The target is an O-methyltransferase from Bacteroidota, an enzyme of the family that moves methyl groups onto oxygen atoms, and the sequence here may be one domain of it. The binder is an 82-residue miniprotein with three helices, and a long run of aspartates joins the first to the second. At the start, the model cannot place it reliably on the target, so no contact can be named for any of its residues. No one has made or tested any of these proteins: every structure and every ranking below is computed, and whether any design binds is unknown.

Target: MEKHLKEQLEQFYAQGKEHDSKQTDRLKRWRNIEPESALLITLLIKTKCAQNVLEIGTSNGYSTIKIADALRSTGGQLTTIEIEKERVAEAQKNLEEYKLSDYVECLHADAFDFLQTNKRYFDFILLDAERKEYVRYWPFLKNLLSANRKCLMVVDNVVSHANEVADFVAEIEKDETFKIIKIPVGAGLLFVGLDY

Starting design: DDDEIEEELDKFLNMLKKNRKSKVKDDDDDDDDDDDLRALIRQVLQLLRLFASQVPDSSDRELRERIVDLFQRFLEEIRRDQ

Modelled complex:
Amino acid sequence: MEKHLKEQLEQFYAQGKEHDSKQTDRLKRWRNIEPESALLITLLIKTKCAQNVLEIGTSNGYSTIKIADALRSTGGQLTTIEIEKERVAEAQKNLEEYKLSDYVECLHADAFDFLQTNKRYFDFILLDAERKEYVRYWPFLKNLLSANRKCLMVVDNVVSHANEVADFVAEIEKDETFKIIKIPVGAGLLFVGLDY
Amino acid sequence: DDDEIEEELDKFLNMLKKNRKSKVKDDDDDDDDDDDLRALIRQVLQLLRLFASQVPDSSDRELRERIVDLFQRFLEEIRRDQ
Repeated sequence: MEKHLKEQLEQFYAQGKEHDSKQTDRLKRWRNIEPESALLITLLIKTKCAQNVLEIGTSNGYSTIKIADALRSTGGQLTTIEIEKERVAEAQKNLEEYKLSDYVECLHADAFDFLQTNKRYFDFILLDAERKEYVRYWPFLKNLLSANRKCLMVVDNVVSHANEVADFVAEIEKDETFKIIKIPVGAGLLFVGLDY
Repeated sequence: DDDEIEEELDKFLNMLKKNRKSKVKDDDDDDDDDDDLRALIRQVLQLLRLFASQVPDSSDRELRERIVDLFQRFLEEIRRDQ
């Protein structure tokens, strides 16, 4: 990504933080991932040379733009899923502004419905959606991780919202073949993958 | 590509240093801040080991070694900046 676009993206994040600070309705907030969390995620995508990335929870596209830019380096593609039609439209608009639309498929869909019918495999998954839904996603996410031993999943907000994800983490921990690593950057990241 | 990965790593590590300095200060700031950063980098190294275990074929060995070397150099840099 060109230097002026990187600087513009920093301002984009700052504007999202300012927007959220003024929103009393939690559901209208963008709730973008923290820049240091995005940087770690994109570093791993590049070094892993990820080809098929799944993002559950697009919001206004901040992390989507960061991931898509990393995928220019790998030649991979991003599928991002958002249930709110207006958020999909905003993310698509922002991707066009950054000239990254060719790297991203934006789906207006319920993530549970997508996961139930999905026939694709992925090598990197970002889970950044409504946390109360994660337990019912887990059987399908588990299958994705098991079907591709190279798949790495990252879950955002596991420190800032630890109580909301506790049951989900407990479900993952029931299967000792999965390794869990918590990285306390940003709002807290949980990394999940098969342990060989 | 190697230069790009190293640039991104440097940005990530610089962000970690900046975030550490903006935390609420306590009575023993310098020692606690450096220990916290070292602990965080060790957790990232654990993540890289998990990543390496997921890429078992020999075509990816060089990539794994490069990633580990970059993070180990950063740990040495932090130790010298004491």

Each variant below is built on the best design so far and compared with it.

Q: What happens with L9I/Q43L/L50A? Leu9 is in helix 1, and Gln43 and Leu50 are in helix 2. The edits reshape one greasy side chain, make a polar one greasy and trim a third to a stub. The old contacts are unknown.

A: The variant is inferior by the score, and the starting design stays. The new pose is no more reliable than the old, so the contacts can't explain the result or say which edit matters.

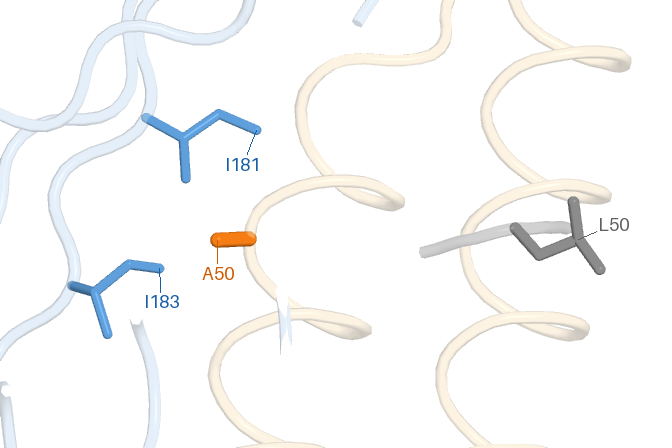
Close-up of L50A, old side chain gray, new one orange and target residues Ile181 and Ile183 blue, with the old binder laid onto the new pose. Each close-up shows one of several predicted models, with close polar atoms joined by dashes; the text counts only contacts that most of the models share.

Q: Does the charge on Glu4 matter? E4Q, near the start of helix 1, swaps an acid for a neutral side chain of nearly the same size. What Glu4 touches is not yet known.

A: The two designs are level by the score, so Glu4 stays. With no trustworthy pose on either side, the contacts offer no reason.

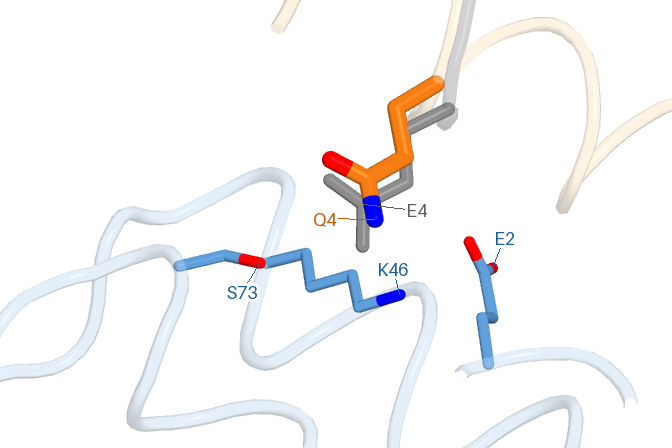
Close-up of E4Q, with target residues Glu2, Lys46 and Ser73 drawn.

Q: Can the middle of helix 2 take a charge? L47K replaces a greasy leucine with a long, positive lysine. The partners of Leu47 are still unknown.

A: By the score, L47K is inferior, and leucine is kept. The placement remains unreliable. One plausible inference is that a charged side chain is costly where a greasy one was buried, whether against the target or inside the binder.

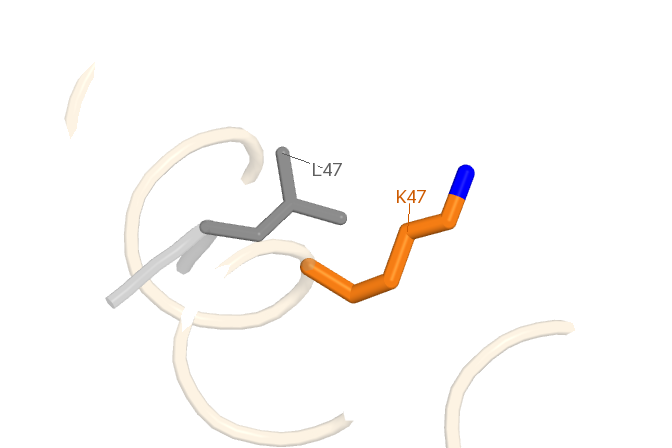
Close-up of L47K, with the old binder laid onto the new pose and no target residue near enough to draw.

Q: What do two tryptophans and a lysine do? L9W/M15K/Q43W puts bulky aromatics at positions 9 and 43 and a positive charge at 15, in helix 1. None of the old residues has a known contact.

A: This variant is inferior by the score, and none of its edits is carried forward. Size, charge and lost polarity all change at once, and no reliable contact separates them.

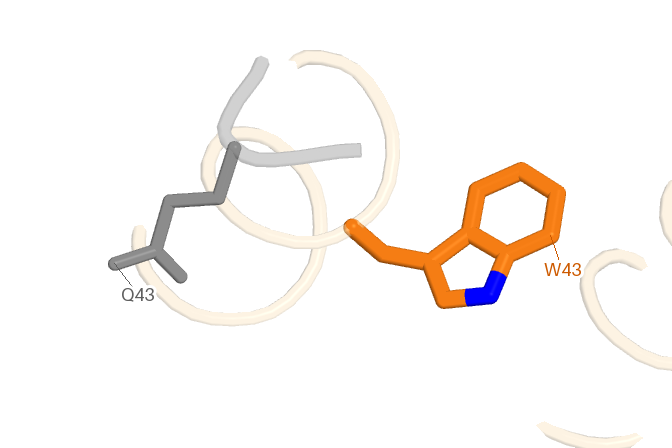
Close-up of Q43W, with the old binder laid onto the new pose and no target residue near enough to draw.

Q: How does the design take three gentler edits, F12M/Q54S/L63I? Phe12 is in helix 1, Gln54 near the end of helix 2 and Leu63 in helix 3. An aromatic becomes a flexible chain, a polar side chain shortens and a leucine changes shape. Their old contacts are unknown.

A: The score barely separates the two designs, so the best design so far is unchanged. Each edit broadly keeps the character of the residue it replaces, which may be why, but no dependable contacts confirm it.

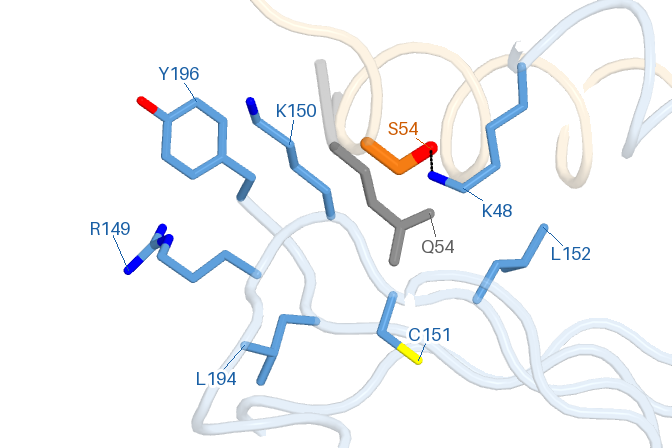
Close-up of Q54S, with target residues Lys48, Arg149, Lys150, Cys151, Leu152, Leu194 and Tyr196 drawn.

Q: And if Gln54 becomes an acid instead? Q54D shortens the side chain and gives it a negative charge. The partners of Gln54 are still unknown.

A: Q54D is inferior by the score, so glutamine remains. Shortening alone may not be the problem, since serine came through in a group with no clear loss. The added charge is a likelier cause, though no reliable contact shows it.

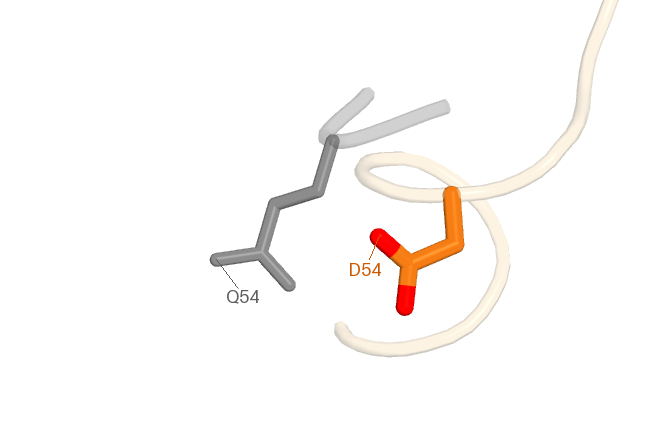
Close-up of Q54D, with the old binder laid onto the new pose and no target residue near enough to draw.

Q: What about L9V/F12L/Q43Y? Two greasy residues of helix 1 get smaller, and Gln43 in helix 2 becomes a large aromatic. Again, no old contacts are known.

A: Inferior by the score, so all three original residues stay. The pose is still uncertain, and the result belongs to the group, not to any one edit.

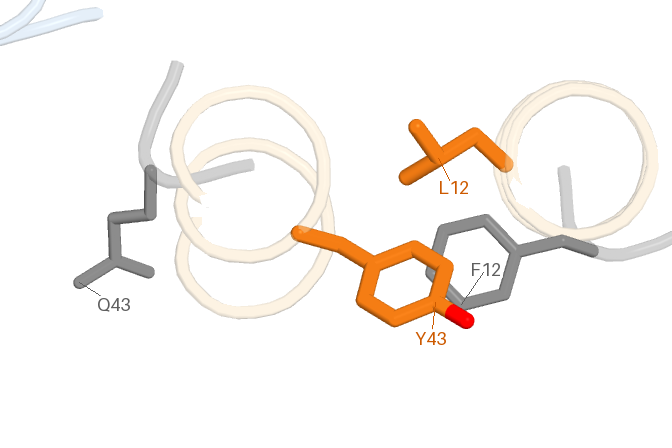
Close-up of Q43Y and F12L, with the old binder laid onto the new pose and no target residue near enough to draw.

Q: What if a charge in helix 1 is reversed? K11E turns a positive lysine into a negative glutamate. Lys11 has no known contact.

A: K11E is superior by the score and becomes the best design so far. The binder now has a reliable predicted pose, in which Glu11 forms a salt bridge with the target's Lys6 and rests against its Leu39. The target's Glu10, also negative, is close by, a likely small cost. Opposite charges attract, so an acid probably suits Lys6 better than a lysine would.

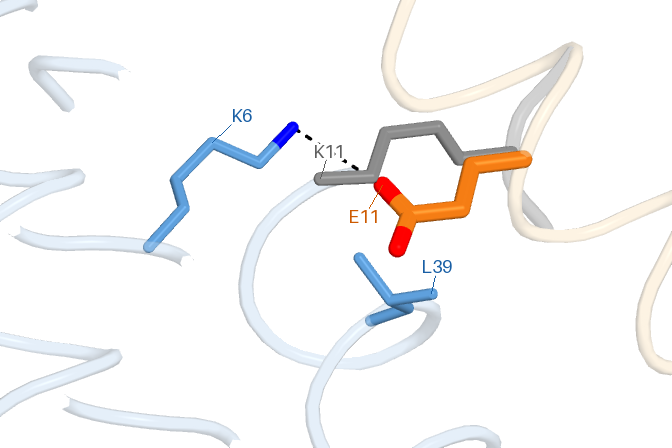
Close-up of K11E, with target residues Lys6 and Leu39 drawn.

Q: With a pose to read, what does Phe12 do? It lies against the target's Glu36, Leu39, Leu40, Leu43 and Val185. F12P puts a proline there, in the middle of helix 1.

A: F12P is inferior by the score, and Phe12 stays. The binder shifts, and Pro12 holds no lasting contact. Glu4 loses its salt bridge with the target's Lys46 and its hydrogen bond to the backbone of Met1, while Ile5 leaves Lys46. Leu50 and Phe51 pick up new neighbors, including the target's Leu152 and Thr47. Proline disrupts helices, which probably explains the loss.

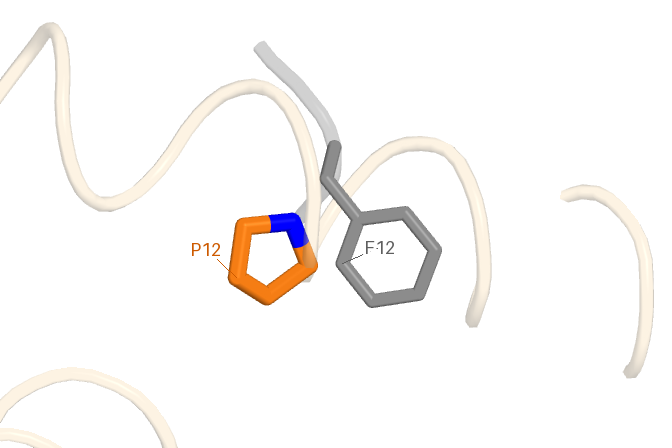
Close-up of F12P, with the old binder laid onto the new pose and no target residue near enough to draw.

Q: Can three helix 1 contacts be changed together? In E4K/I5L/F12M, Glu4 gives up an acid that pairs with the target's Lys46, though it also lies near the like-charged Asp69. Ile5 rests on Lys46, and Phe12 covers the patch just described.

A: The variant is inferior by the score and is dropped. The reliable pose is gone, so no new contacts can be named. Lysine at position 4 would face Lys46 with the same charge, a likely part of the problem, but the other two edits can't be cleared.

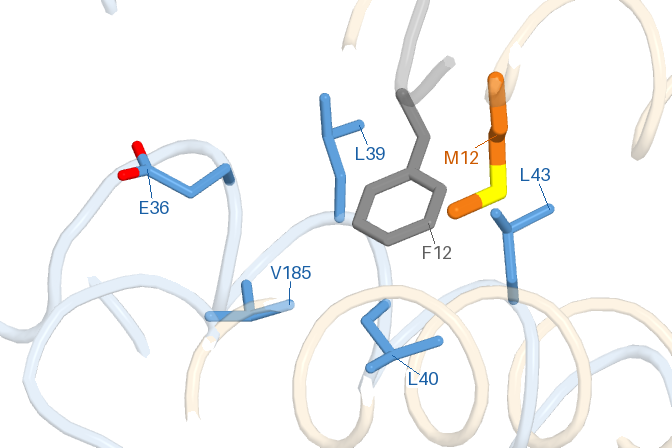
Close-up of F12M, with the variant laid onto the earlier design's pose and target residues Glu36, Leu39, Leu40, Leu43 and Val185 drawn.

Q: And E8N/L9V/F12Y? Glu8 forms a salt bridge with the target's Lys46 and touches Leu43, with Asp69 nearby as a like charge. Leu9 also meets Leu43, and Phe12 sits in its greasy patch.

A: By the score it is a tie, and the best design so far stands. Yet the pose moves, and all three new residues lack lasting contacts. Glu4 and Ile5 lose theirs too, while Leu47, Leu50 and Phe51 in helix 2 gain some. Those gains may offset the losses, though the contacts alone don't settle it.

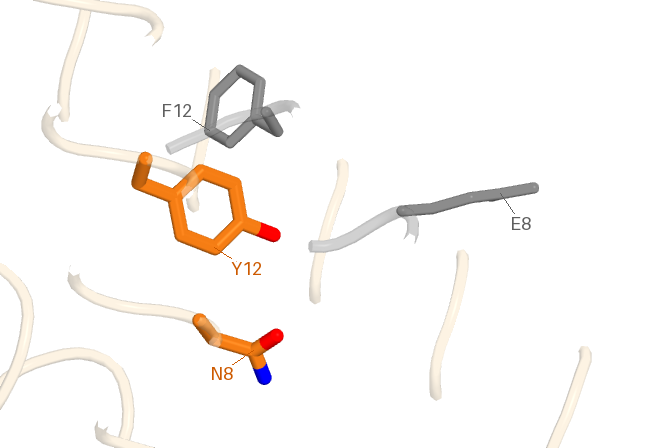
Close-up of F12Y and E8N, with the old binder laid onto the new pose and no target residue near enough to draw.

Q: Does a loop residue that touches nothing matter? Pro56 sits between helices 2 and 3 with no lasting target contact. P56D makes it a negative aspartate.

A: P56D is far superior by the score and becomes the best design so far. Asp56 touches nothing either, but the whole pose shifts. Glu4 now hydrogen-bonds to the target's Ser73, Glu7 pairs with Lys6 and Glu8 reaches Leu39, while Leu40 lets go of Pro184 and Val185. The effect seems indirect, perhaps through a loop freed from proline's stiffness, but the contacts don't prove it.

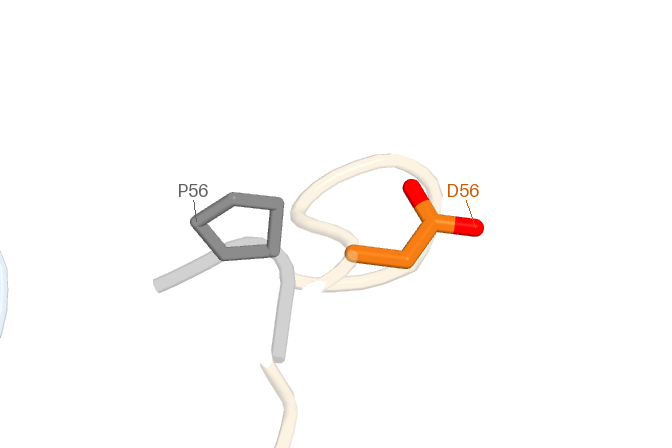
Close-up of P56D, with the old binder laid onto the new pose and no target residue near enough to draw.

Q: What follows from F12L/F51A/S58R? Phe12 now touches the target's Leu39, Leu40, Leu43 and Val185. Phe51, in helix 2, lies on Lys150 and Tyr196, and its backbone hydrogen-bonds to Lys150. Ser58, in the loop, touches nothing.

A: The trio is superior by the score, and all three edits are carried forward. Leu12 keeps the three leucines and gains Glu36, Ala51 sits against Thr47 and Lys48, and Arg58 finds no partner. Elsewhere, Gln43 gains a hydrogen bond to the backbone of Lys182, while Glu7 loses its salt bridge with Lys6. Smaller side chains may let the helices settle differently, but the credit can't be divided.

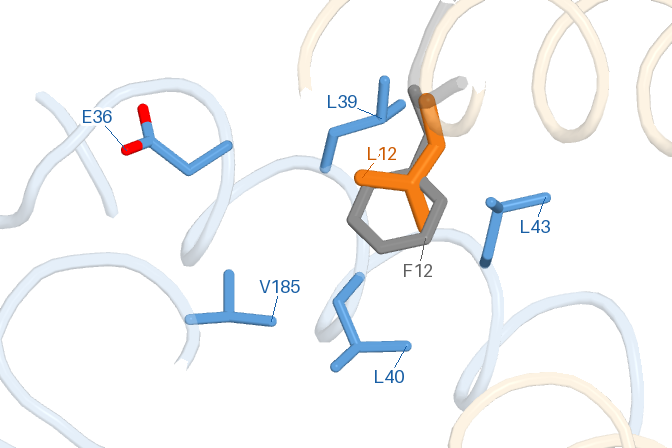
Close-up of F12L, with target residues Glu36, Leu39, Leu40, Leu43 and Val185 drawn.

Q: Is any acid good enough at position 8? Glu8 touches the target's Leu39 and Leu43 and pairs with Lys46. E8D keeps the charge on a shorter side chain.

A: E8D is inferior by the score, so glutamate stays. Asp8 keeps the salt bridge and Leu39 but loses Leu43. Glu4 and Ile5 gain contacts, while Leu12 loses Leu43 and Arg64 loses Thr47. The shorter reach is the likely reason.

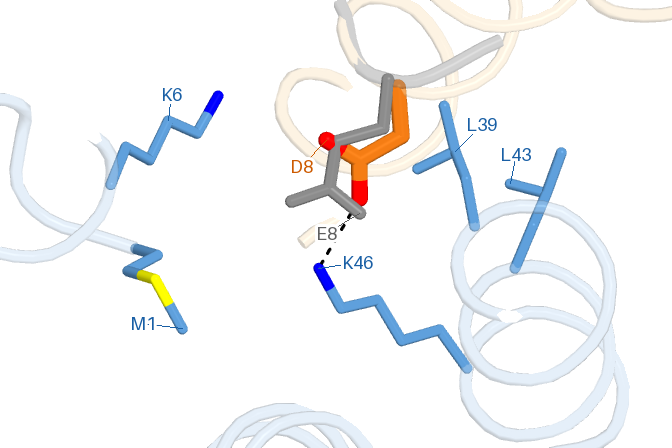
Close-up of E8D, with target residues Met1, Lys6, Leu39, Leu43 and Lys46 drawn.

Q: What do D28G/V55M/F71Y change? Asp28, in the aspartate run, and Phe71, in helix 3, have no lasting target contact. Val55, in the loop after helix 2, rests on the target's Lys48.

A: The variant is superior by the score and becomes the best design so far. Met55 keeps Lys48 and adds Cys49, and Tyr71 both touches Thr47 and hydrogen-bonds to it. Gly28 still meets nothing. Gln54 also gains a hydrogen bond to the backbone of Asp195. Methionine's longer chain and tyrosine's hydroxyl fit these gains, though the edits were never tried apart.

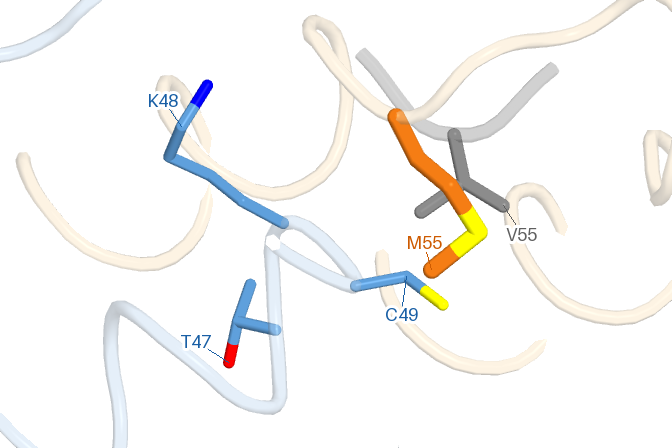
Close-up of V55M, with target residues Thr47, Lys48 and Cys49 drawn.

Q: Does the aspartate run need all its charge? D33A removes one, at the start of helix 2, from a residue with no lasting target contact.

A: The score hardly moves, and Asp33 stays. Ala33 has no lasting contact either, which fits a position away from the interface.

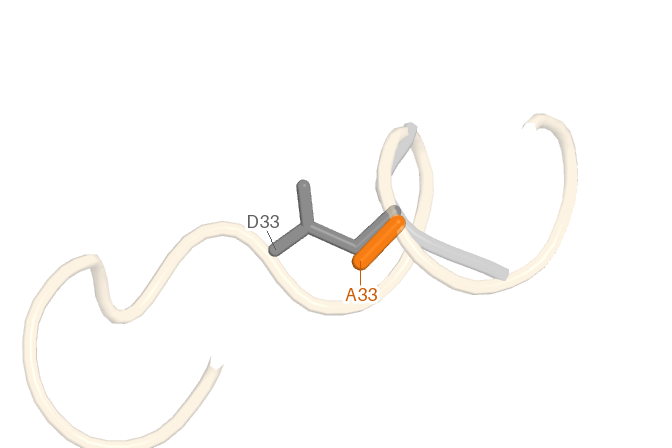
Close-up of D33A, with no target residue near enough to draw.

The best design overall is therefore the one that gained D28G/V55M/F71Y, on top of K11E, P56D and F12L/F51A/S58R. It ranks far above the start and has a reliable predicted interface.

Final design: DDDEIEEELDELLNMLKKNRKSKVKDDGDDDDDDDDLRALIRQVLQLLRLAASQMDDRSDRELRERIVDLYQRFLEEIRRDQ

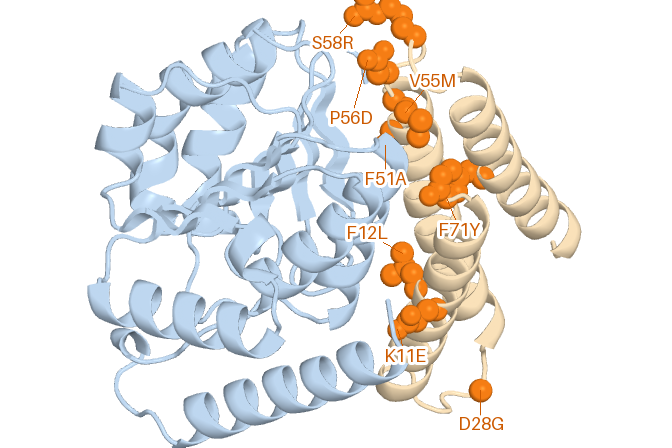
The whole final complex, with the target pale blue, the binder pale orange and the side chains that differ from the start shown as orange spheres.

What does this target want from a binder? The predictions favor a first helix with acids on one side and greasy residues beside them. Glu4 and Glu8 answer the target's Lys46, and Glu11 answers Lys6. At position 8 the length of glutamate seems to matter as well as its charge. Leu9 and Leu12 cover the leucine patch around Leu43. Phenylalanine can also fill position 12, but proline is best avoided there.

In helix 2, the predictions favor leucine at 47, against the target's Leu44, Ile183 and Phe191, and a lysine there ranks worse. They favor glutamine at 43 and 54, where it hydrogen-bonds to the backbone of Lys182 and Asp195. Aspartate at 54 does worse, and every group that replaced Gln43 with something greasy or aromatic lost ground, though never on that edit alone. Met55 and Tyr71 make sensible contacts around Thr47, Lys48 and Cys49, but their share of the gain is unproven. Finally, P56D shows that a residue far from any contact can still matter a great deal in the predictions, so the loops deserve attention too.